Mutating a minibinder against an ABM domain-containing protein

The target is an ABM domain-containing protein, possibly just one domain of it, with this sequence: MPGEVRVLVHQAAYDDEELAAVRAAYHRVSARMAKVPGMLGNELLRSPADPTALVVVSRWRDMAAFRAWEQGAGHKDDTAPLRPYRDSRLDVPFGIYEVDAEY

Its binding site combines helices, loops and a little strand. The starting design is an 87-residue minibinder: MKLEIIVEKFGFRKIIETSKKNAKAEIYKIVEKVTKKNKKILLKSAGLKNDFDVYIRLNKEKKEYNVAVKDEKTFKLLFTALVKILD

In silico complex, binder last:
Amino acid sequence: MPGEVRVLVHQAAYDDEELAAVRAAYHRVSARMAKVPGMLGNELLRSPADPTALVVVSRWRDMAAFRAWEQGAGHKDDTAPLRPYRDSRLDVPFGIYEVDAEY
Amino acid sequence: MKLEIIVEKFGFRKIIETSKKNAKAEIYKIVEKVTKKNKKILLKSAGLKNDFDVYIRLNKEKKEYNVAVKDEKTFKLLFTALVKILD
């Protein structure tokens, strides 16, 4: 839907044990995020081309909902389990996008 | 596994035991805590302008984790830490 927001956070896992840790962290973060106003859902993506690369994509009703959560006191605690696994190969391991078009 | 966590900038060394699954989480927590305790120094002399974040990469060949602590908005490197895998 136009006006929705997608936030991409890049993660890395360099073996099966780290992949298990990222998956566990993702489920913990998602459980915490389930009640955040304006959160539409999220997903964990794996790259077929680079099996060490993952992305968490969160979907938000609009930019105001995302910013309200981001500026809230608890947002860093909500995402803490995933923070150790941010993809350090990237200069900027996240991106914020507004949906411009969708079919 | 045993990890020796070395933050040379602040004279910090610690050995911990953890699982490989939890290693990055434990490293993150310890380095974050050391960094928070020394945040004044980083604001004054290392170019920290915002809050910081911690980035961790495993180097299997060298049996170590390489840690970079950066300003979370400018991404300026503040300092590095080294974690040796001691087996």
């Amino acid at each position: 839907m136009p006006g929705e927001v997608r936030v991409l956070v890049h993660q890395a896992a360099y073996d099966d044990e780290e992949l298990a840790a990222v998956r566990a962290a993702y489920h913990r973060v998602s459980a915490r995020m389930a009640k955040v106003p304006g959160m539409l859902g999220n997903e964990l993506l794996r790259s077929p081309a680079d099996p060490t690369a993952l992305v968490v994509v969160s979907r938000w009703r609009d930019m105001a909902a995302f910013r309200a959560w981001e500026q809230g006191a608890g947002h860093k605690d909500d995402t803490a389990p995933l923070r150790p696994y941010r993809d350090s190969r990237l200069d900027v391991p996240f991106g914020i996008y507004e949906v411009d078009a969708e079919y | 596994m045993k990890l020796e966590i070395i933050v040379e900038k602040f004279g910090f060394r610690k050995i911990i035991e953890t699982s490989k699954k939890n290693a990055k989480a434990e490293i993150y927590k310890i380095v974050e805590k050391v960094t928070k305790k020394n945040k004044k120094i980083l604001l004054k002399s290392a170019g920290l302008k915002n809050d910081f974040d911690v980035y961790i990469r495993l180097n299997k060949e060298k049996k170590e984790y390489n840690v970079a602590v950066k300003d979370e908005k400018t991404f300026k490197l503040l300092f590095t830490a080294l974690v040796k895998i001691l087996d």

On the target, the site has an acidic stretch (Asp15, Glu17 and Glu18), a basic group (Lys76, Arg83 and Arg86) and a hydrophobic run (Val92, Pro93 and Phe94). All mutations are in the binder, each made in the best design so far, called the working design. Nothing here is measured; every structure and every effect on binding is predicted.

1. We begin with p.Phe75Tyr, in a binder loop where phenylalanine rests against target Val92, Pro93 and Phe94. Our model estimates that binding is essentially unchanged, so Phe75 stays. Tyrosine still meets Val92 and Phe94, though no longer Pro93, and its hydroxyl seems to add nothing useful on this nonpolar surface.

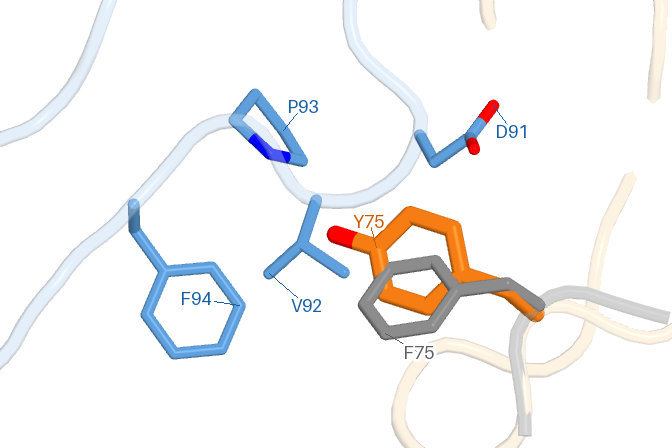
The p.Phe75Tyr site, with the old side chain in gray, the new one in orange, and target Asp91, Val92, Pro93 and Phe94 in blue. Only one of the repeated predictions is pictured each time, with dashes for its possible hydrogen bonds; the text follows the consensus of the predictions, so the two can differ.

2. In the binder's first helix, p.Lys20Tyr replaces a lysine that forms a salt bridge with target Asp15 and leans on Glu17. The variant is expected to surpass the working design in binding, and takes its place. Tyrosine hydrogen-bonds to Asp15 and lies against both acidic residues, so a broad ring with a polar tip probably more than repays the lost charge pair.

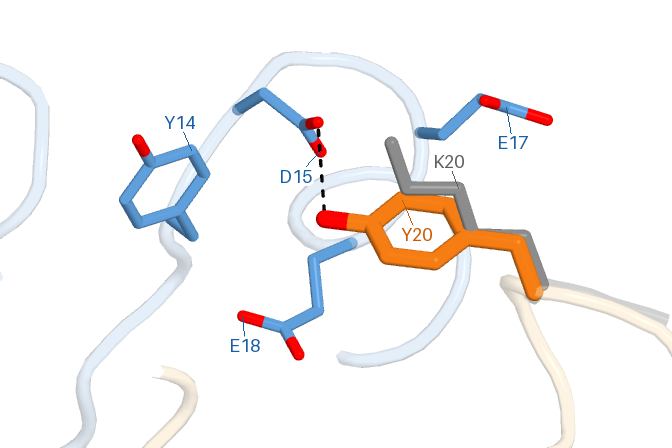
Mutation p.Lys20Tyr beside target Tyr14, Asp15, Glu17 and Glu18.

3. One turn along, p.Lys24Phe changes a lysine that lies against target Glu18 and Tyr85 and pairs with the Glu18 carboxylate. The interface is predicted to become far weaker, and Lys24 is kept. The model cannot place this variant reliably, so there are no new contacts to read. Plausibly, a rigid, uncharged ring is a poor neighbor for Glu18.

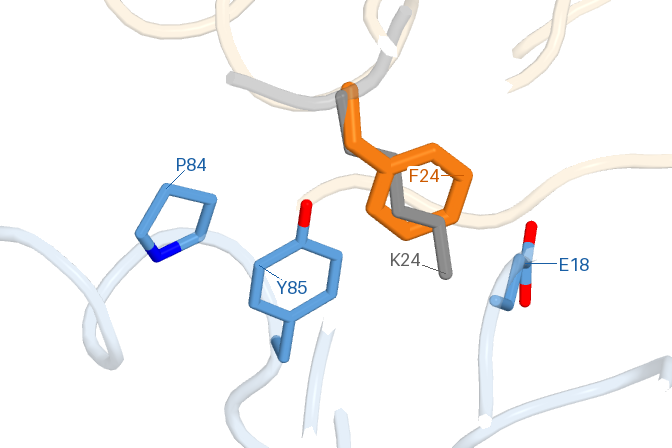
Mutation p.Lys24Phe with target Glu18, Pro84 and Tyr85.

4. With p.Lys24Ala, the same lysine, which spans target Glu18 and Tyr85, is cut back to a methyl group. Our model estimates that this diminishes binding, so it is set aside. Alanine reaches only Tyr85. Binder Tyr55, Arg57 and Leu58 gain contacts with target Ser88, Tyr14 and Glu18, respectively, but these apparently cannot replace the lysine's salt bridge and packing.

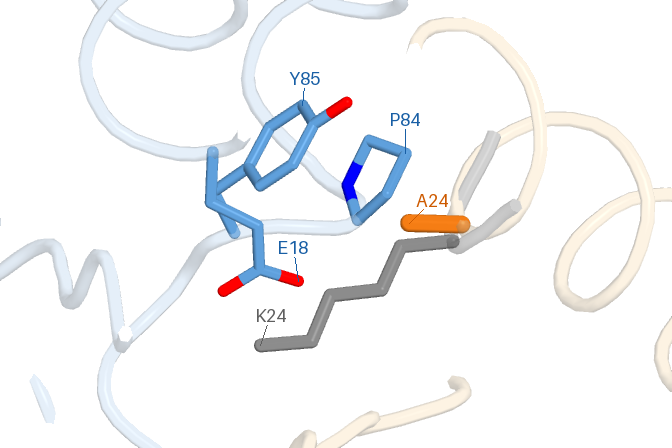
Mutation p.Lys24Ala with target Glu18, Pro84 and Tyr85.

5. On the binder's third strand, p.Asp53Lys reverses the charge of an aspartate that bridges target Arg83 and Arg86. The variant is expected to fall far short of the working design in binding and is dropped. No dependable binding geometry emerges, but the likely trouble is a positive charge facing two arginines where an acid used to attract them.

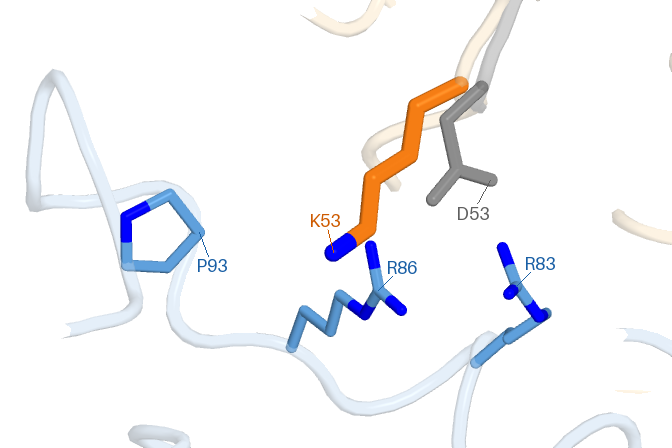
The p.Asp53Lys variant laid onto the earlier design's pose, with target Arg83, Arg86 and Pro93.

6. Back in the first helix, p.Tyr28Met replaces a ring that sits against target Arg83 and Pro84. The modelled interface becomes weaker, so Tyr28 remains. Methionine touches the same two residues, and binder Asp53 gains a salt bridge to target Lys76, so the contacts alone do not explain the loss. Perhaps a flat ring covers this surface better than a flexible chain.

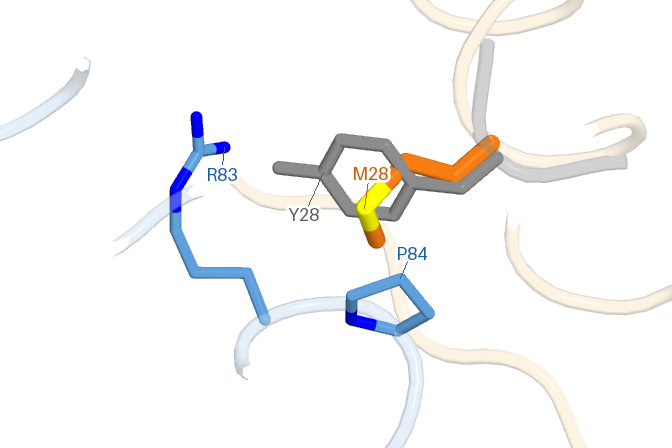
Mutation p.Tyr28Met next to target Arg83 and Pro84.

7. This round tests p.Phe75Asn, at the loop phenylalanine that now rests on target Val92 and Phe94. Our model estimates reduced binding, and the mutation is not kept. Asparagine only grazes Val92, and its short, polar amide is probably ill suited to this hydrophobic patch.

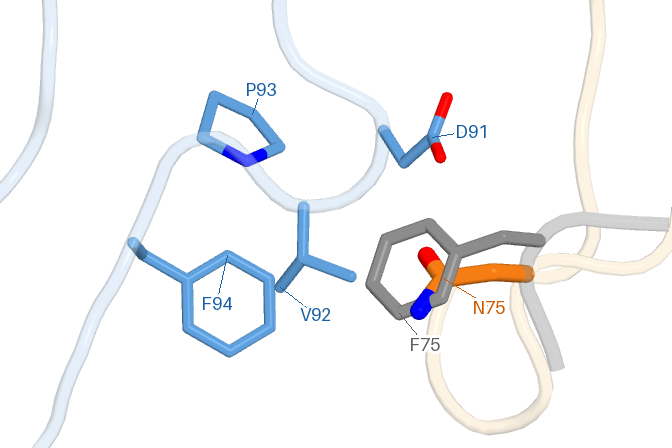
Mutation p.Phe75Asn with target Asp91, Val92, Pro93 and Phe94.

8. With p.Phe75Met, the same ring on target Val92 and Phe94 gives way to a flexible thioether. The variant is expected to bind better than the working design and is carried forward. Methionine only brushes target Asp91, Val92, Pro93 and Phe94, so the contacts offer no clear explanation. It may suit the loop by staying nonpolar, unlike asparagine, while fitting more easily than either aromatic ring.

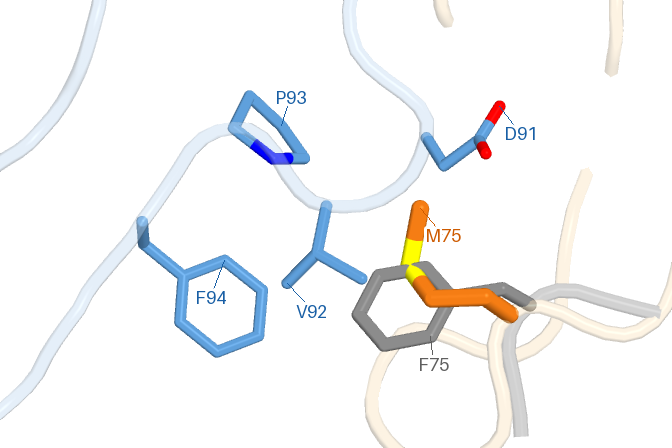
Mutation p.Phe75Met with target Asp91, Val92, Pro93 and Phe94.

9. Nearby, p.Glu72His alters a binder loop glutamate that pairs with target Lys76 and Arg83. The interface is predicted to weaken, so Glu72 stays. Histidine finds no stable partner. Binder Phe52 also loses its backbone hydrogen bond to Lys76, and binder Asp53 its bridge to Arg83, although binder Tyr55 gains packing against target Ser88 and Pro93. A mostly neutral imidazole presumably cannot hold the basic group as a carboxylate does.

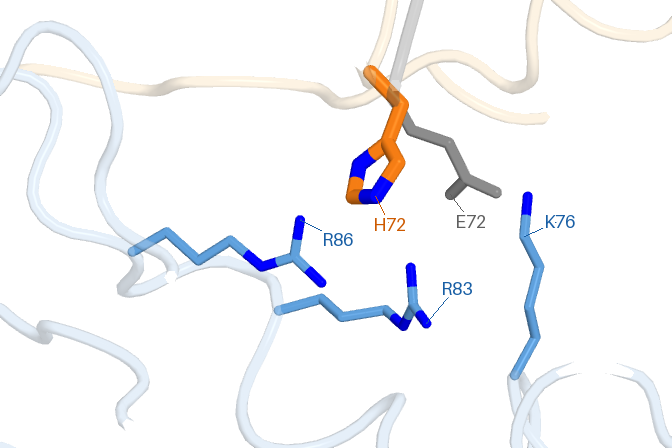
Mutation p.Glu72His with target Lys76, Arg83 and Arg86.

10. Next, p.Lys24Thr puts a short, branched alcohol in place of the lysine on target Glu18 and Tyr85. Our model estimates a large drop in binding, and the lysine is retained. Threonine hydrogen-bonds to Glu18 and touches target Pro84 and Tyr85. Some packing is gained elsewhere, but binder Tyr20 lets go of target Asp15, and binder Asp51 stops packing against target Lys76. As with phenylalanine and alanine, the missing ingredient seems to be a positive charge on a long arm.

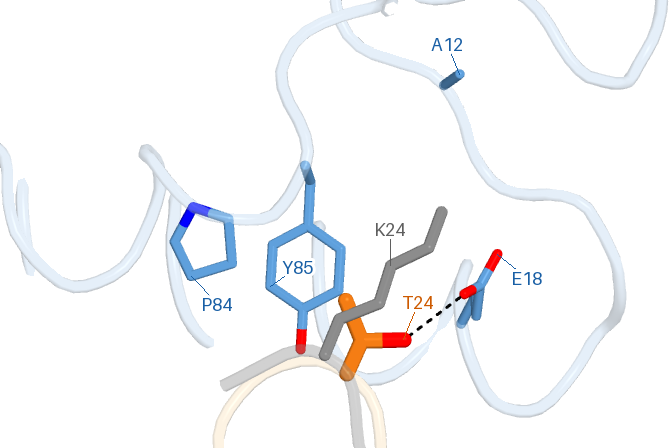
Mutation p.Lys24Thr among target Ala12, Glu18, Pro84 and Tyr85.

11. The mutation p.Tyr28Val shortens the helix residue that covers target Arg83 and Pro84. This variant is expected to bind far less well than the working design and is discarded. Valine reaches only Pro84. Binder Asp53 trades target Arg83 for Lys76 while binder Glu32 picks up Arg83, and binder Leu58 and Lys60 both leave target Tyr14. Together with methionine, this suggests that the ring's breadth helps seat the binder; valine's low helix propensity may add to the cost.

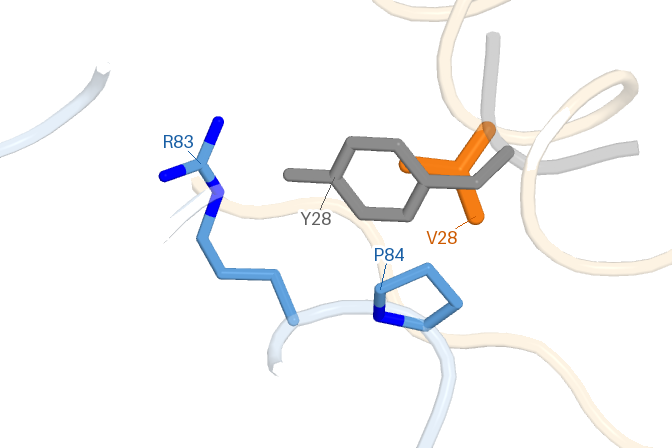
Mutation p.Tyr28Val next to target Arg83 and Pro84.

12. Also in the first helix, p.Lys21Arg changes a lysine that only skims target Glu17, Ala21 and Tyr85. The interface is predicted to become stronger, and this variant is the new working design. Arginine settles against Glu17 and Ala21 and forms a salt bridge with Glu17. Its longer reach and broad guanidinium group probably make a pairing that lysine misses.

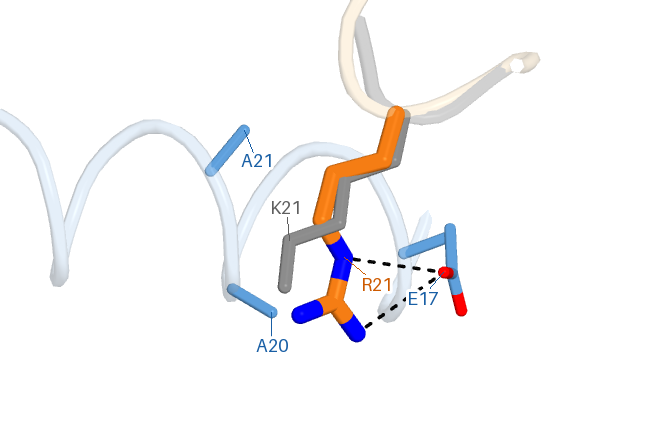
Mutation p.Lys21Arg with target Glu17, Ala20 and Ala21.

13. With p.Arg21Asp, a short acid replaces that arginine on target Glu17 and Ala21. Our model estimates diminished binding, so Arg21 stays. The new residue makes a backbone hydrogen bond with target Tyr85, which apparently does not make up for the lost salt bridge and packing.

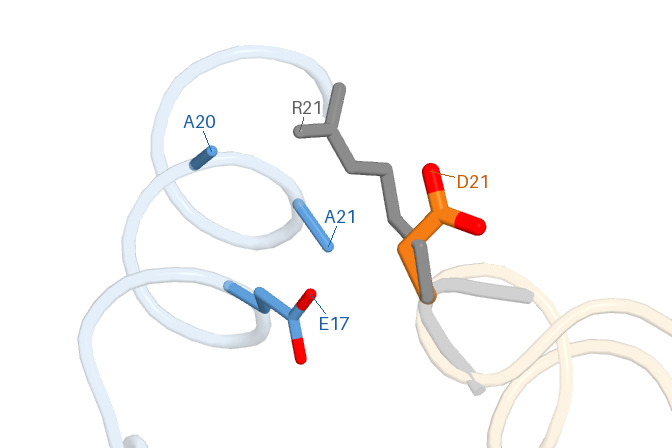
Mutation p.Arg21Asp with target Glu17, Ala20 and Ala21.

14. This round applies p.Glu72His to the current working design, where the glutamate pairs with target Lys76 alone. The variant is expected to fall well short in binding, by a large margin this time, and is not adopted. Histidine makes only glancing contact with target Glu70 and Phe94, and binder Asp53 again loses target Arg83. That repeated loss suggests Glu72 supports a wider network of charges.

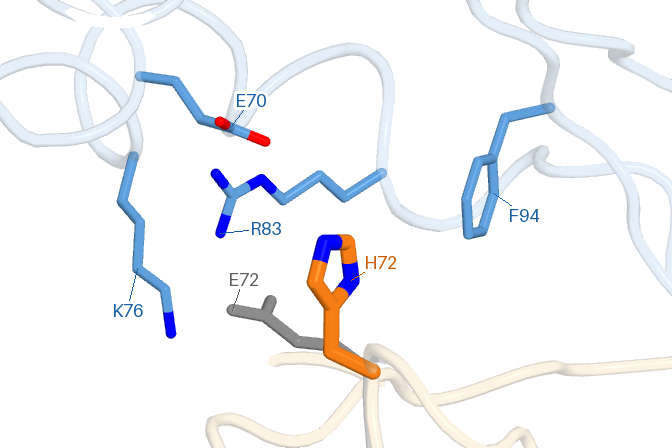
Mutation p.Glu72His with target Glu70, Lys76, Arg83 and Phe94.

15. On the third strand, p.Val54Ile adds one carbon to a valine that hardly reaches target Arg83. The computed interface becomes weaker, so Val54 remains. Isoleucine touches Arg83 just as lightly, while binder Asp53 loses its bridge to that residue and binder Arg21 its packing against target Glu17. The extra bulk may shift how the binder sits.

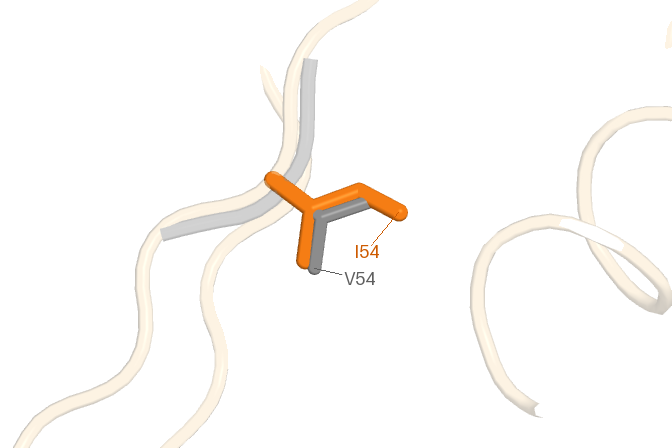
Mutation p.Val54Ile, with no target residue close enough to be drawn.

16. The mutation p.Arg21Glu reverses the charge of the arginine that lies on target Ala21 and pairs with target Glu17. Our model estimates that binding declines, and the arginine is kept. As with aspartate, a backbone hydrogen bond forms with target Tyr85, but the new carboxylate sits close to Glu17, probably turning an attraction into a repulsion.

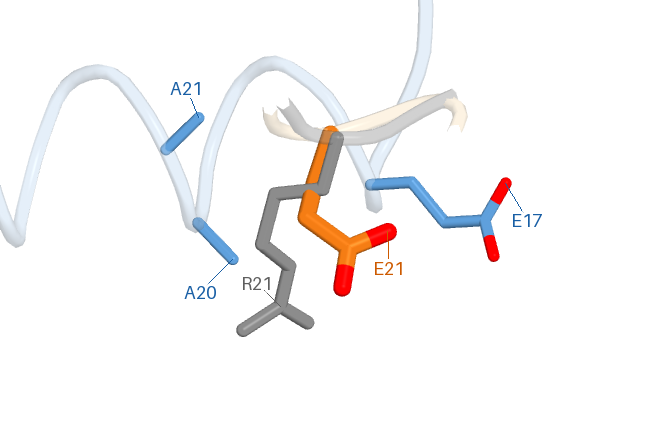
Mutation p.Arg21Glu with target Glu17, Ala20 and Ala21.

The best design overall carries p.Lys20Tyr/p.Lys21Arg/p.Phe75Met. It is predicted to bind far better than the starting design, and its interface is modelled with confidence. Its sequence is: MKLEIIVEKFGFRKIIETSYRNAKAEIYKIVEKVTKKNKKILLKSAGLKNDFDVYIRLNKEKKEYNVAVKDEKTMKLLFTALVKILD

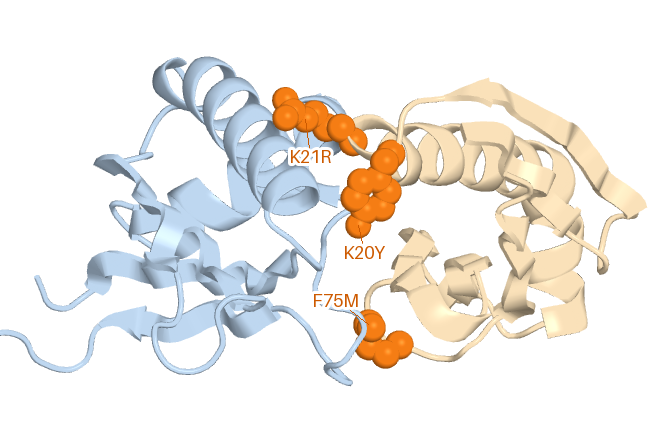
The whole final complex, with the target in pale blue, the binder in pale orange, and side chains that differ from the start as orange spheres.

The predictions favor a binder that answers each charged region of this target with the opposite charge and adds aromatic packing alongside. On the first helix, that means Arg21 and Lys24 reaching target Glu17 and Glu18, Tyr20 hydrogen-bonding to target Asp15, and Tyr28 covering target Arg83 and Pro84. Across from the target's Lys76, Arg83 and Arg86, they favor acids at binder positions 53 and 72. Binder Asp51, Phe52, Tyr55, Arg57, Leu58 and Lys60 also contact the target, though their side-chain preferences are untested. At binder position 75, methionine is preferred to an aromatic ring, despite its light contact.

On the binder, the predictions argue against acids at 21, uncharged replacements for Lys24, loss of the ring at 28, a positive charge at 53, extra bulk at 54, histidine at 72 and a short polar residue at 75.